# Editing a minibinder against a Roizmanbacteria four-helix bundle

The starting design was an 81-residue helical minibinder that laid its first two helices against a four helix bundle protein from Candidatus Roizmanbacteria, possibly one domain of a larger chain.

Target: MYRFENLIVWNKSLEVVKKIYLFSEKLNDFALKDQLRRAATSVPINIAEGSGAEKDKEFKRYLYISRKSLFETLACLKIIKLLYKKEDKTIEEKINEVGKLLNGLIKKVKLSV

Starting binder: MVKFSEIAKEFLELAEEFFAFLRDLAHDYDDGDEDDEELLREAFDVFRRLILRNFKRKTGDPDEVRDLRREFKSESKSALS

On helix 1, binder F11, L14, F18 and F21 covered the target's surface from L82 to F71. Helix 2 ran alongside, from binder L39 on target R61 and Y64 to binder L50 and N54 on target I79. Salt bridges joined binder D28 to target R67 and binder R57 to target D29.

All structures and outcomes here were computed, and none was measured in an assay. Each design was made from the best one so far, the working design, and compared with it.

## D35E

The D35E variant's predicted binding was on par with that of the starting design. Near the beginning of binder helix 2, the aspartate had grazed target R61, and the glutamate grazed target K60 instead. One marginal contact with a basic residue replaced another, and the edit was not kept.

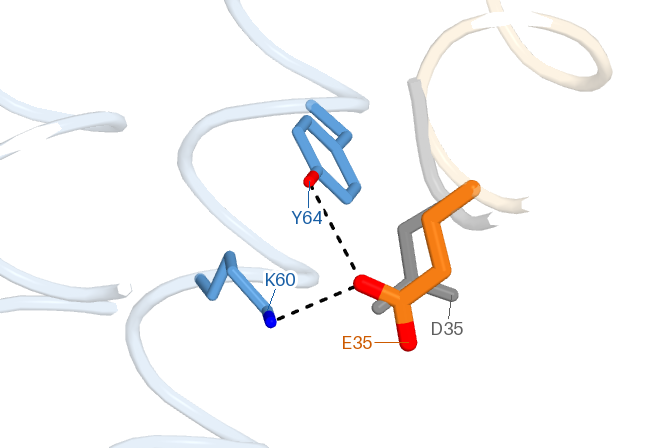
D35E by target K60 and Y64, with the old binder laid onto the new pose; in close-ups the old side chain is gray, the new one orange and target residues blue. In every panel, a dashed line is a polar contact in that particular model; the description keeps to bonds found in a majority of the models.

## N54H

Relative to the working design, N54H was predicted to bind worse. The asparagine on helix 2 had rested on target I79, and the histidine touched both I79 and L32. Binder Y29 and D35 also gained contacts, so the interface offered no clear reason for the decline. N54 stayed.

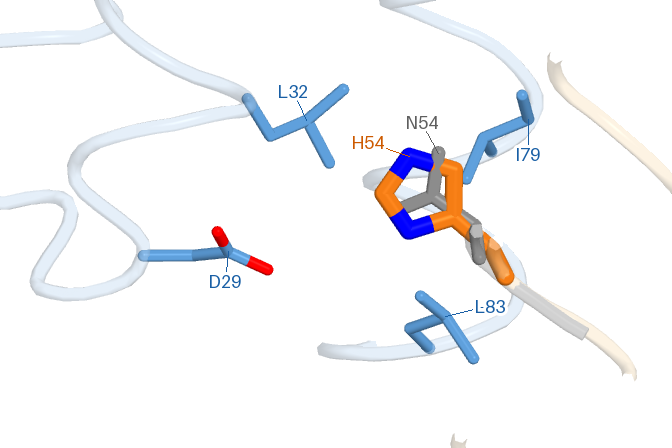
N54H with target D29, L32, I79 and L83.

## F18M

F18M made a better predicted binder and became the working design. In the middle of helix 1, the phenylalanine had lain against target L74, A75 and K78. Methionine kept the last two and reached F71 in place of L74, while binder F47 also met target F71. A flexible hydrophobic chain may have fitted this surface more easily than a rigid ring.

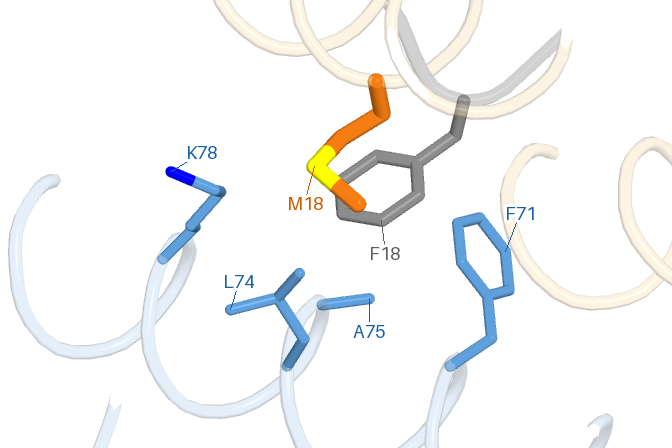
F18M with target F71, L74, A75 and K78.

## F11L/L14Y

F11L/L14Y was expected to bind far less tightly and was discarded. Binder F11 had covered target L82 and L83, and binder L14 had covered K78 and I79. The variant had no reliable placement, so its contacts could not be read. Shrinking one side chain while enlarging its neighbor may have spoiled the hydrophobic fit.

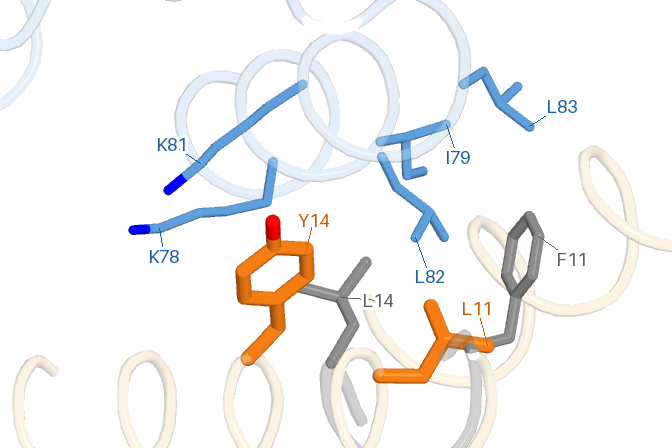
F11L/L14Y with target K78, I79, K81, L82 and L83.

## H27D/L50V

With H27D/L50V, the modelled binder held the target about as firmly as before. Loop position 27 made no lasting contact as either residue. Binder L50 had touched target Q35, A75, C76 and I79, whereas valine touched only E72 and A75. A new hydrogen bond from binder N54 to target Q35 may have compensated. Neither edit was kept.

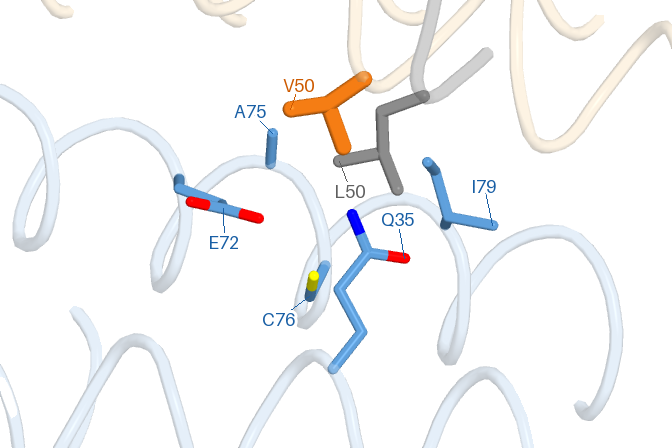
L50V with target Q35, E72, A75, C76 and I79.

## D36E/E42S

Under D36E/E42S, predicted affinity went up, and both helix 2 edits were carried forward. Binder D36 had only brushed target Y64. The longer glutamate lay against it, hydrogen-bonded to it and formed salt bridges with target R67 and K110. Binder S42 hydrogen-bonded to target K68, where E42 had made no stable contact. Binder D33 and D35 also settled onto target Y64. Either edit could have supplied the gain.

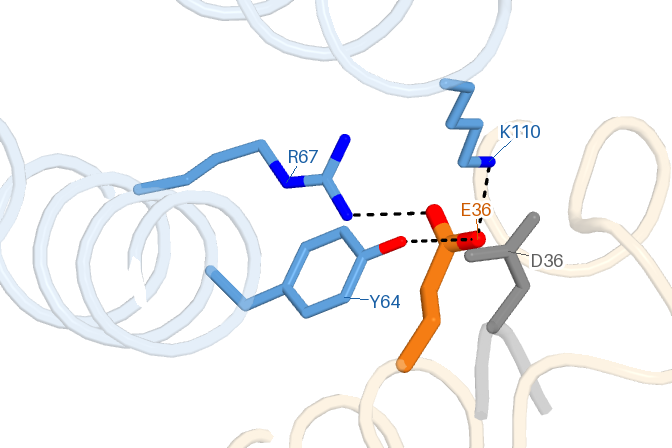
D36E with target Y64, R67 and K110.

## M18V/E36I/L39M/I51Q

For M18V/E36I/L39M/I51Q, computed binding was far weaker, and the working design stood. No dependable pose emerged. The edits shortened binder M18, removed the carboxylate of binder E36, altered binder L39 over target Y64 and I65, and put a polar group near target I79. The damage could not be assigned to any one of them.

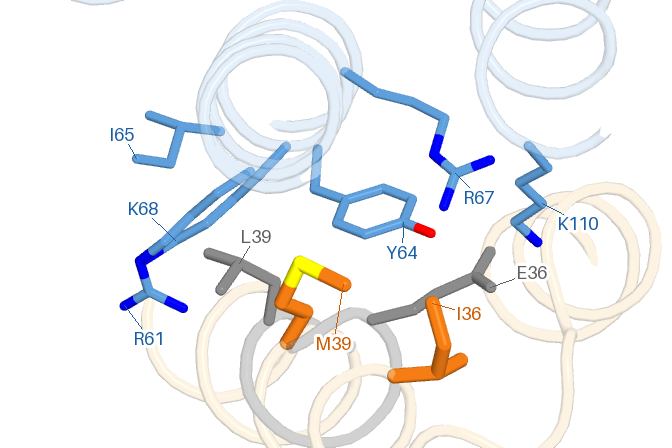
E36I and L39M, laid onto the earlier design's pose, with target R61, Y64, I65, R67, K68 and K110.

## E38S/S42F/F47W/R57I

Compared with the working design, E38S/S42F/F47W/R57I was predicted to bind much worse and was dropped. The salt bridges from binder E38 to target R61 and binder R57 to target D29 both vanished. Binder F42 leaned on target K68 without serine's hydrogen bond, and binder W47 hardly reached target A75. Losing several polar links together plausibly outweighed any benefit of larger rings.

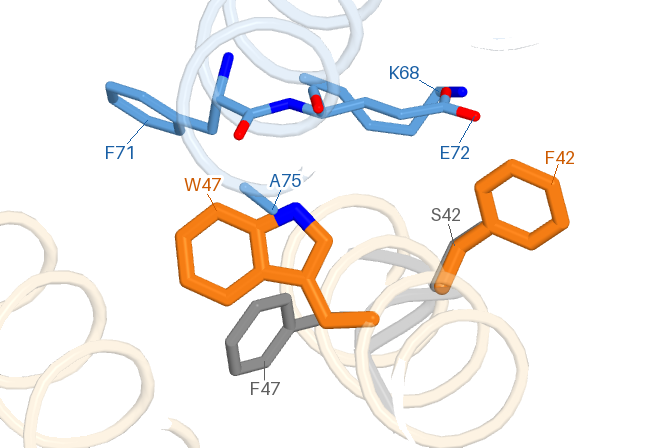
S42F and F47W with target K68, F71, E72 and A75.

## L14R/D30E/S42V/F47Q

L14R/D30E/S42V/F47Q was modelled as a far poorer binder and was not kept. Its position on the target was unresolved. Arginine replaced a leucine that had nestled against target K78, I79 and L82, a poor setting for positive charge. Binder position 42 also lost its hydroxyl and position 47 turned polar, so there were several suspects. Binder D30 had only skimmed target K110.

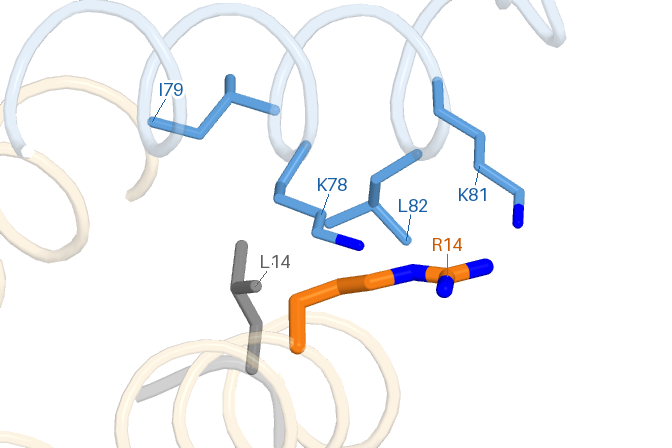
L14R with target K78, I79, K81 and L82.

## E17G/R57Y

E17G/R57Y was expected to bind less tightly and was set aside. Binder E17 had paired with target K78, and binder R57 with target D29. Neither replacement kept a stable contact. The two missing salt bridges were a plausible cause, although glycine could also have loosened helix 1.

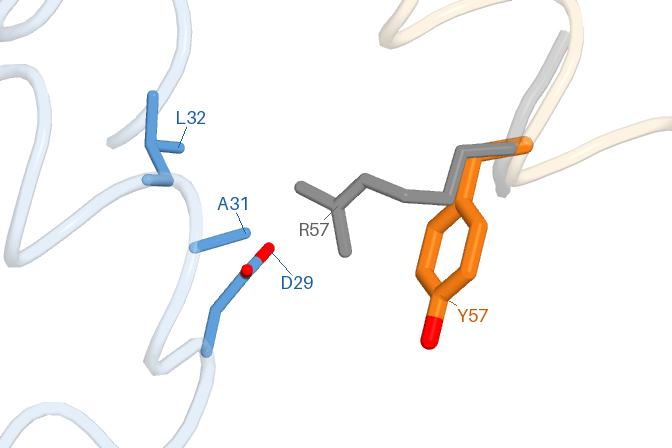
R57Y with target D29, A31 and L32.

## I51F

With I51F, the binder was predicted to hold the target less firmly, so I51 remained. Both side chains only grazed target I79 from helix 2. Elsewhere, binder F21 gained target L74 and binder E10 lost target L82. The ring may have nudged helix 1 while adding little contact of its own.

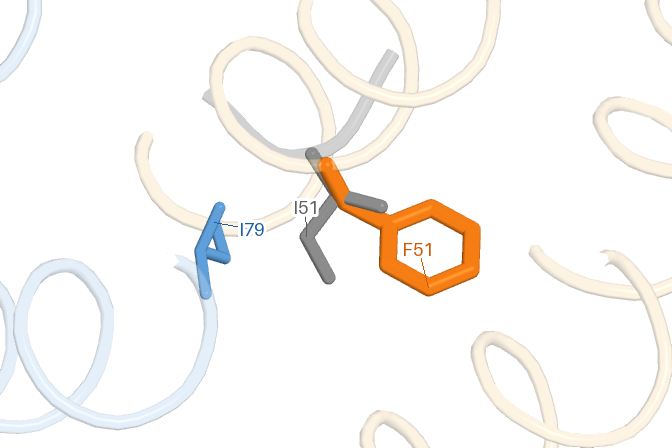
I51F with target I79.

## E36D/L50V

Under E36D/L50V, computed affinity held roughly steady, and the working design was unchanged. The pose shifted. Binder D36 gave up target Y64, R67 and K110 for a salt bridge with K107, and binder V50 again sat on target E72 and A75. Binder D33 now paired with target K107, and binder D35 with K60. The acidic cluster evidently had alternative partners, so glutamate at 36 did not look indispensable.

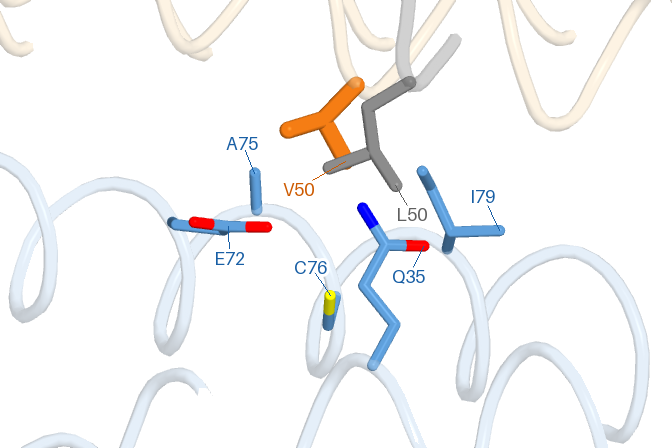
L50V with target Q35, E72, A75, C76 and I79.

## E10D/E38R/A43R/K58R

Predicted binding of E10D/E38R/A43R/K58R was far weaker, and it was rejected. Binder R38 lost the salt bridge to target R61, and binder R43 brought positive charge close to target R67. Repulsion from this basic face was a reasonable explanation, and binder S42 also lost its bond to target K68. Binder D10 still touched target L82, while binder R58 kept target L83 but lost lysine's hydrogen bond to Y84.

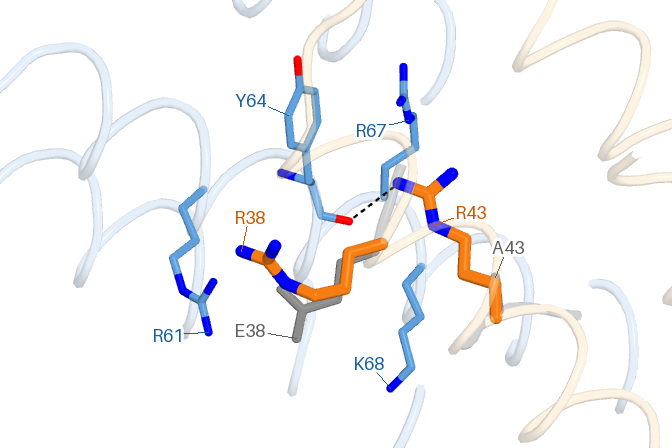
E38R and A43R with target R61, Y64, R67 and K68.

## L22M/D33S

Relative to the working design, L22M/D33S was expected to bind worse and was not retained. Binder M22 touched target F71 as leucine had. In the loop, binder D33 had paired with target K60 and hydrogen-bonded to Y64, but serine held neither. Binder D31 took over K60, yet binder D35, E36 and E38 each lost a salt bridge. This pointed toward D33S, though it was never tried alone.

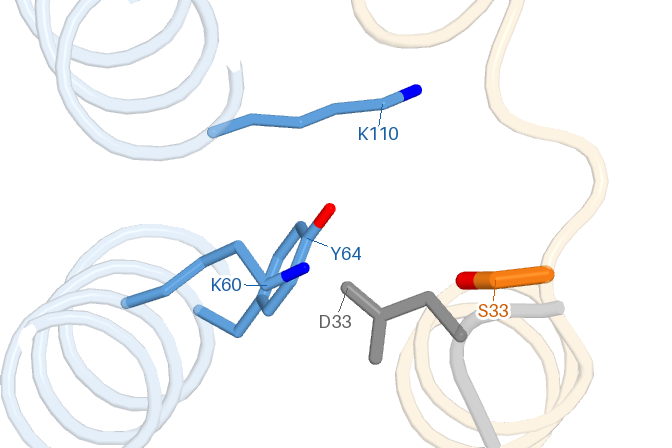
D33S with target K60, Y64 and K110.

## S42D

S42D made a poorer predicted binder, and serine stayed. Although aspartate might seem a natural partner for target K68, it scarcely touched the lysine to which serine had hydrogen-bonded. Binder E38 also lost target R61. With glutamate having made no stable contact here either, geometry seemed to matter more than opposite charge.

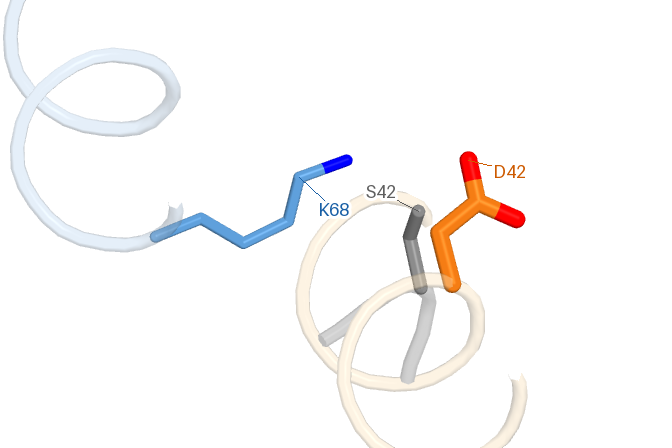
S42D with target K68.

## E17K/L39Y/R53V/R57S

E17K/L39Y/R53V/R57S was expected to bind less tightly and went no further. Binder Y39 covered target Y64 and I65 as leucine had, and binder V53 gave up a faint contact with target Q35. The salt bridges from binder positions 17 and 57 to target K78 and D29 were again lost, as was binder E38's to target R61. These losses may have explained the decline.

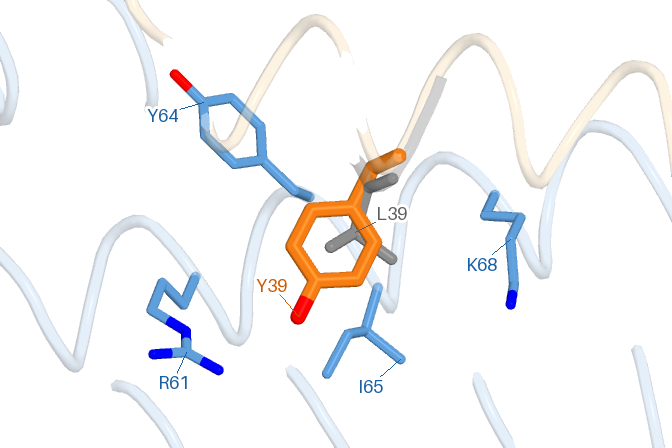
L39Y with target R61, Y64, I65 and K68.

## E10Q/L25H/F47V/R70N

With E10Q/L25H/F47V/R70N, the modelled binder held the target more firmly, and all four edits entered the working design. Late in helix 1, binder L25 had rested on target R67. Histidine instead met target F71 and G99 and made a hydrogen bond to N103 involving the backbone. Binder Q10 and V47 kept their predecessors' contacts with target L82 and A75, respectively, and position 70 on helix 3 stayed off the interface. H25 changed the most contacts, but its contribution was not isolated.

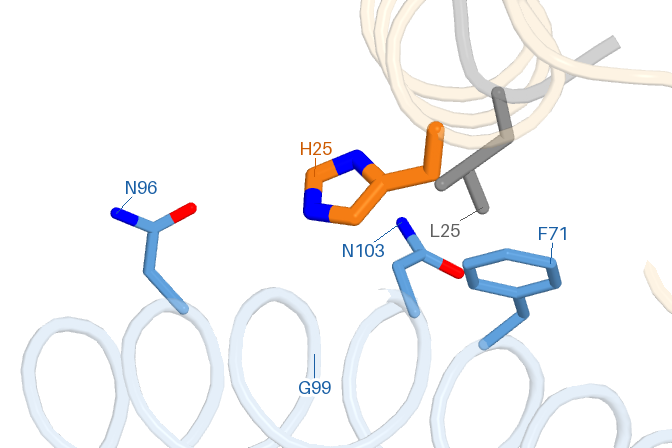
L25H with target F71, N96, G99 and N103, the old binder laid onto the new pose.

## Q10I/L14F

Under Q10I/L14F, predicted affinity fell sharply, and neither edit was kept. Binder I10 still touched target L82, but binder F14 lost it, retaining only K78 and I79. Binder E17 lost its salt bridge to target K78, and binder H25 and D33 lost packing too. The ring may have been too bulky for leucine's place.

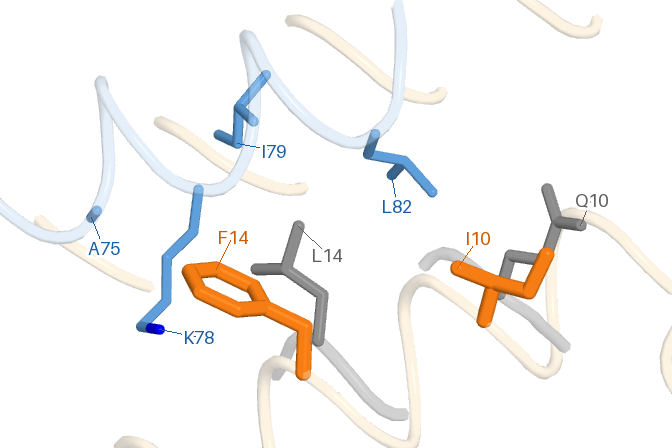
Q10I/L14F with target A75, K78, I79 and L82.

## What the predictions favored

The best design carried E10Q/F18M/L25H/D36E/E42S/F47V/R70N. It had a confidently modelled interface and was predicted to bind far better than the start.

Final binder: MVKFSEIAKQFLELAEEMFAFLRDHAHDYDDGDEDEEELLRSAFDVVRRLILRNFKRKTGDPDEVRDLRNEFKSESKSALS

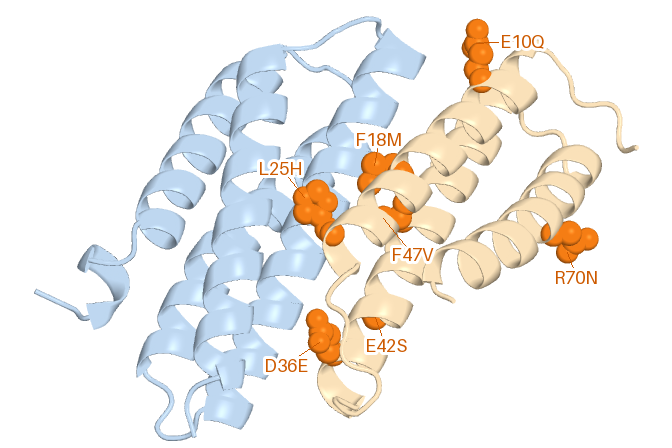
The whole final complex, with the target pale blue, the binder pale orange and side chains that differ from the start as orange spheres.

Along the target's stretch from F71 to L83, the predictions favored hydrophobic side chains of moderate size: leucine at binder 14, methionine at 18 and leucine or valine at 50, flanked by F11 and F21. Valine sufficed at 47. Every design that replaced L14 fared far worse, though always with other edits present.

Around target Y64, they favored binder L39 and acids at binder 33, 35, 36 and 38, facing target K60, R61, R67 and K110. Serine suited binder 42, opposite target K68, and histidine at binder 25 extended the interface to target N103. Binder E17 and R57 appeared worth keeping for their salt bridges to target K78 and D29.

The changes to avoid, on these predictions, were positive charge facing the target's basic patch, aspartate at binder 42, and larger rings at binder 14, 51 or 54.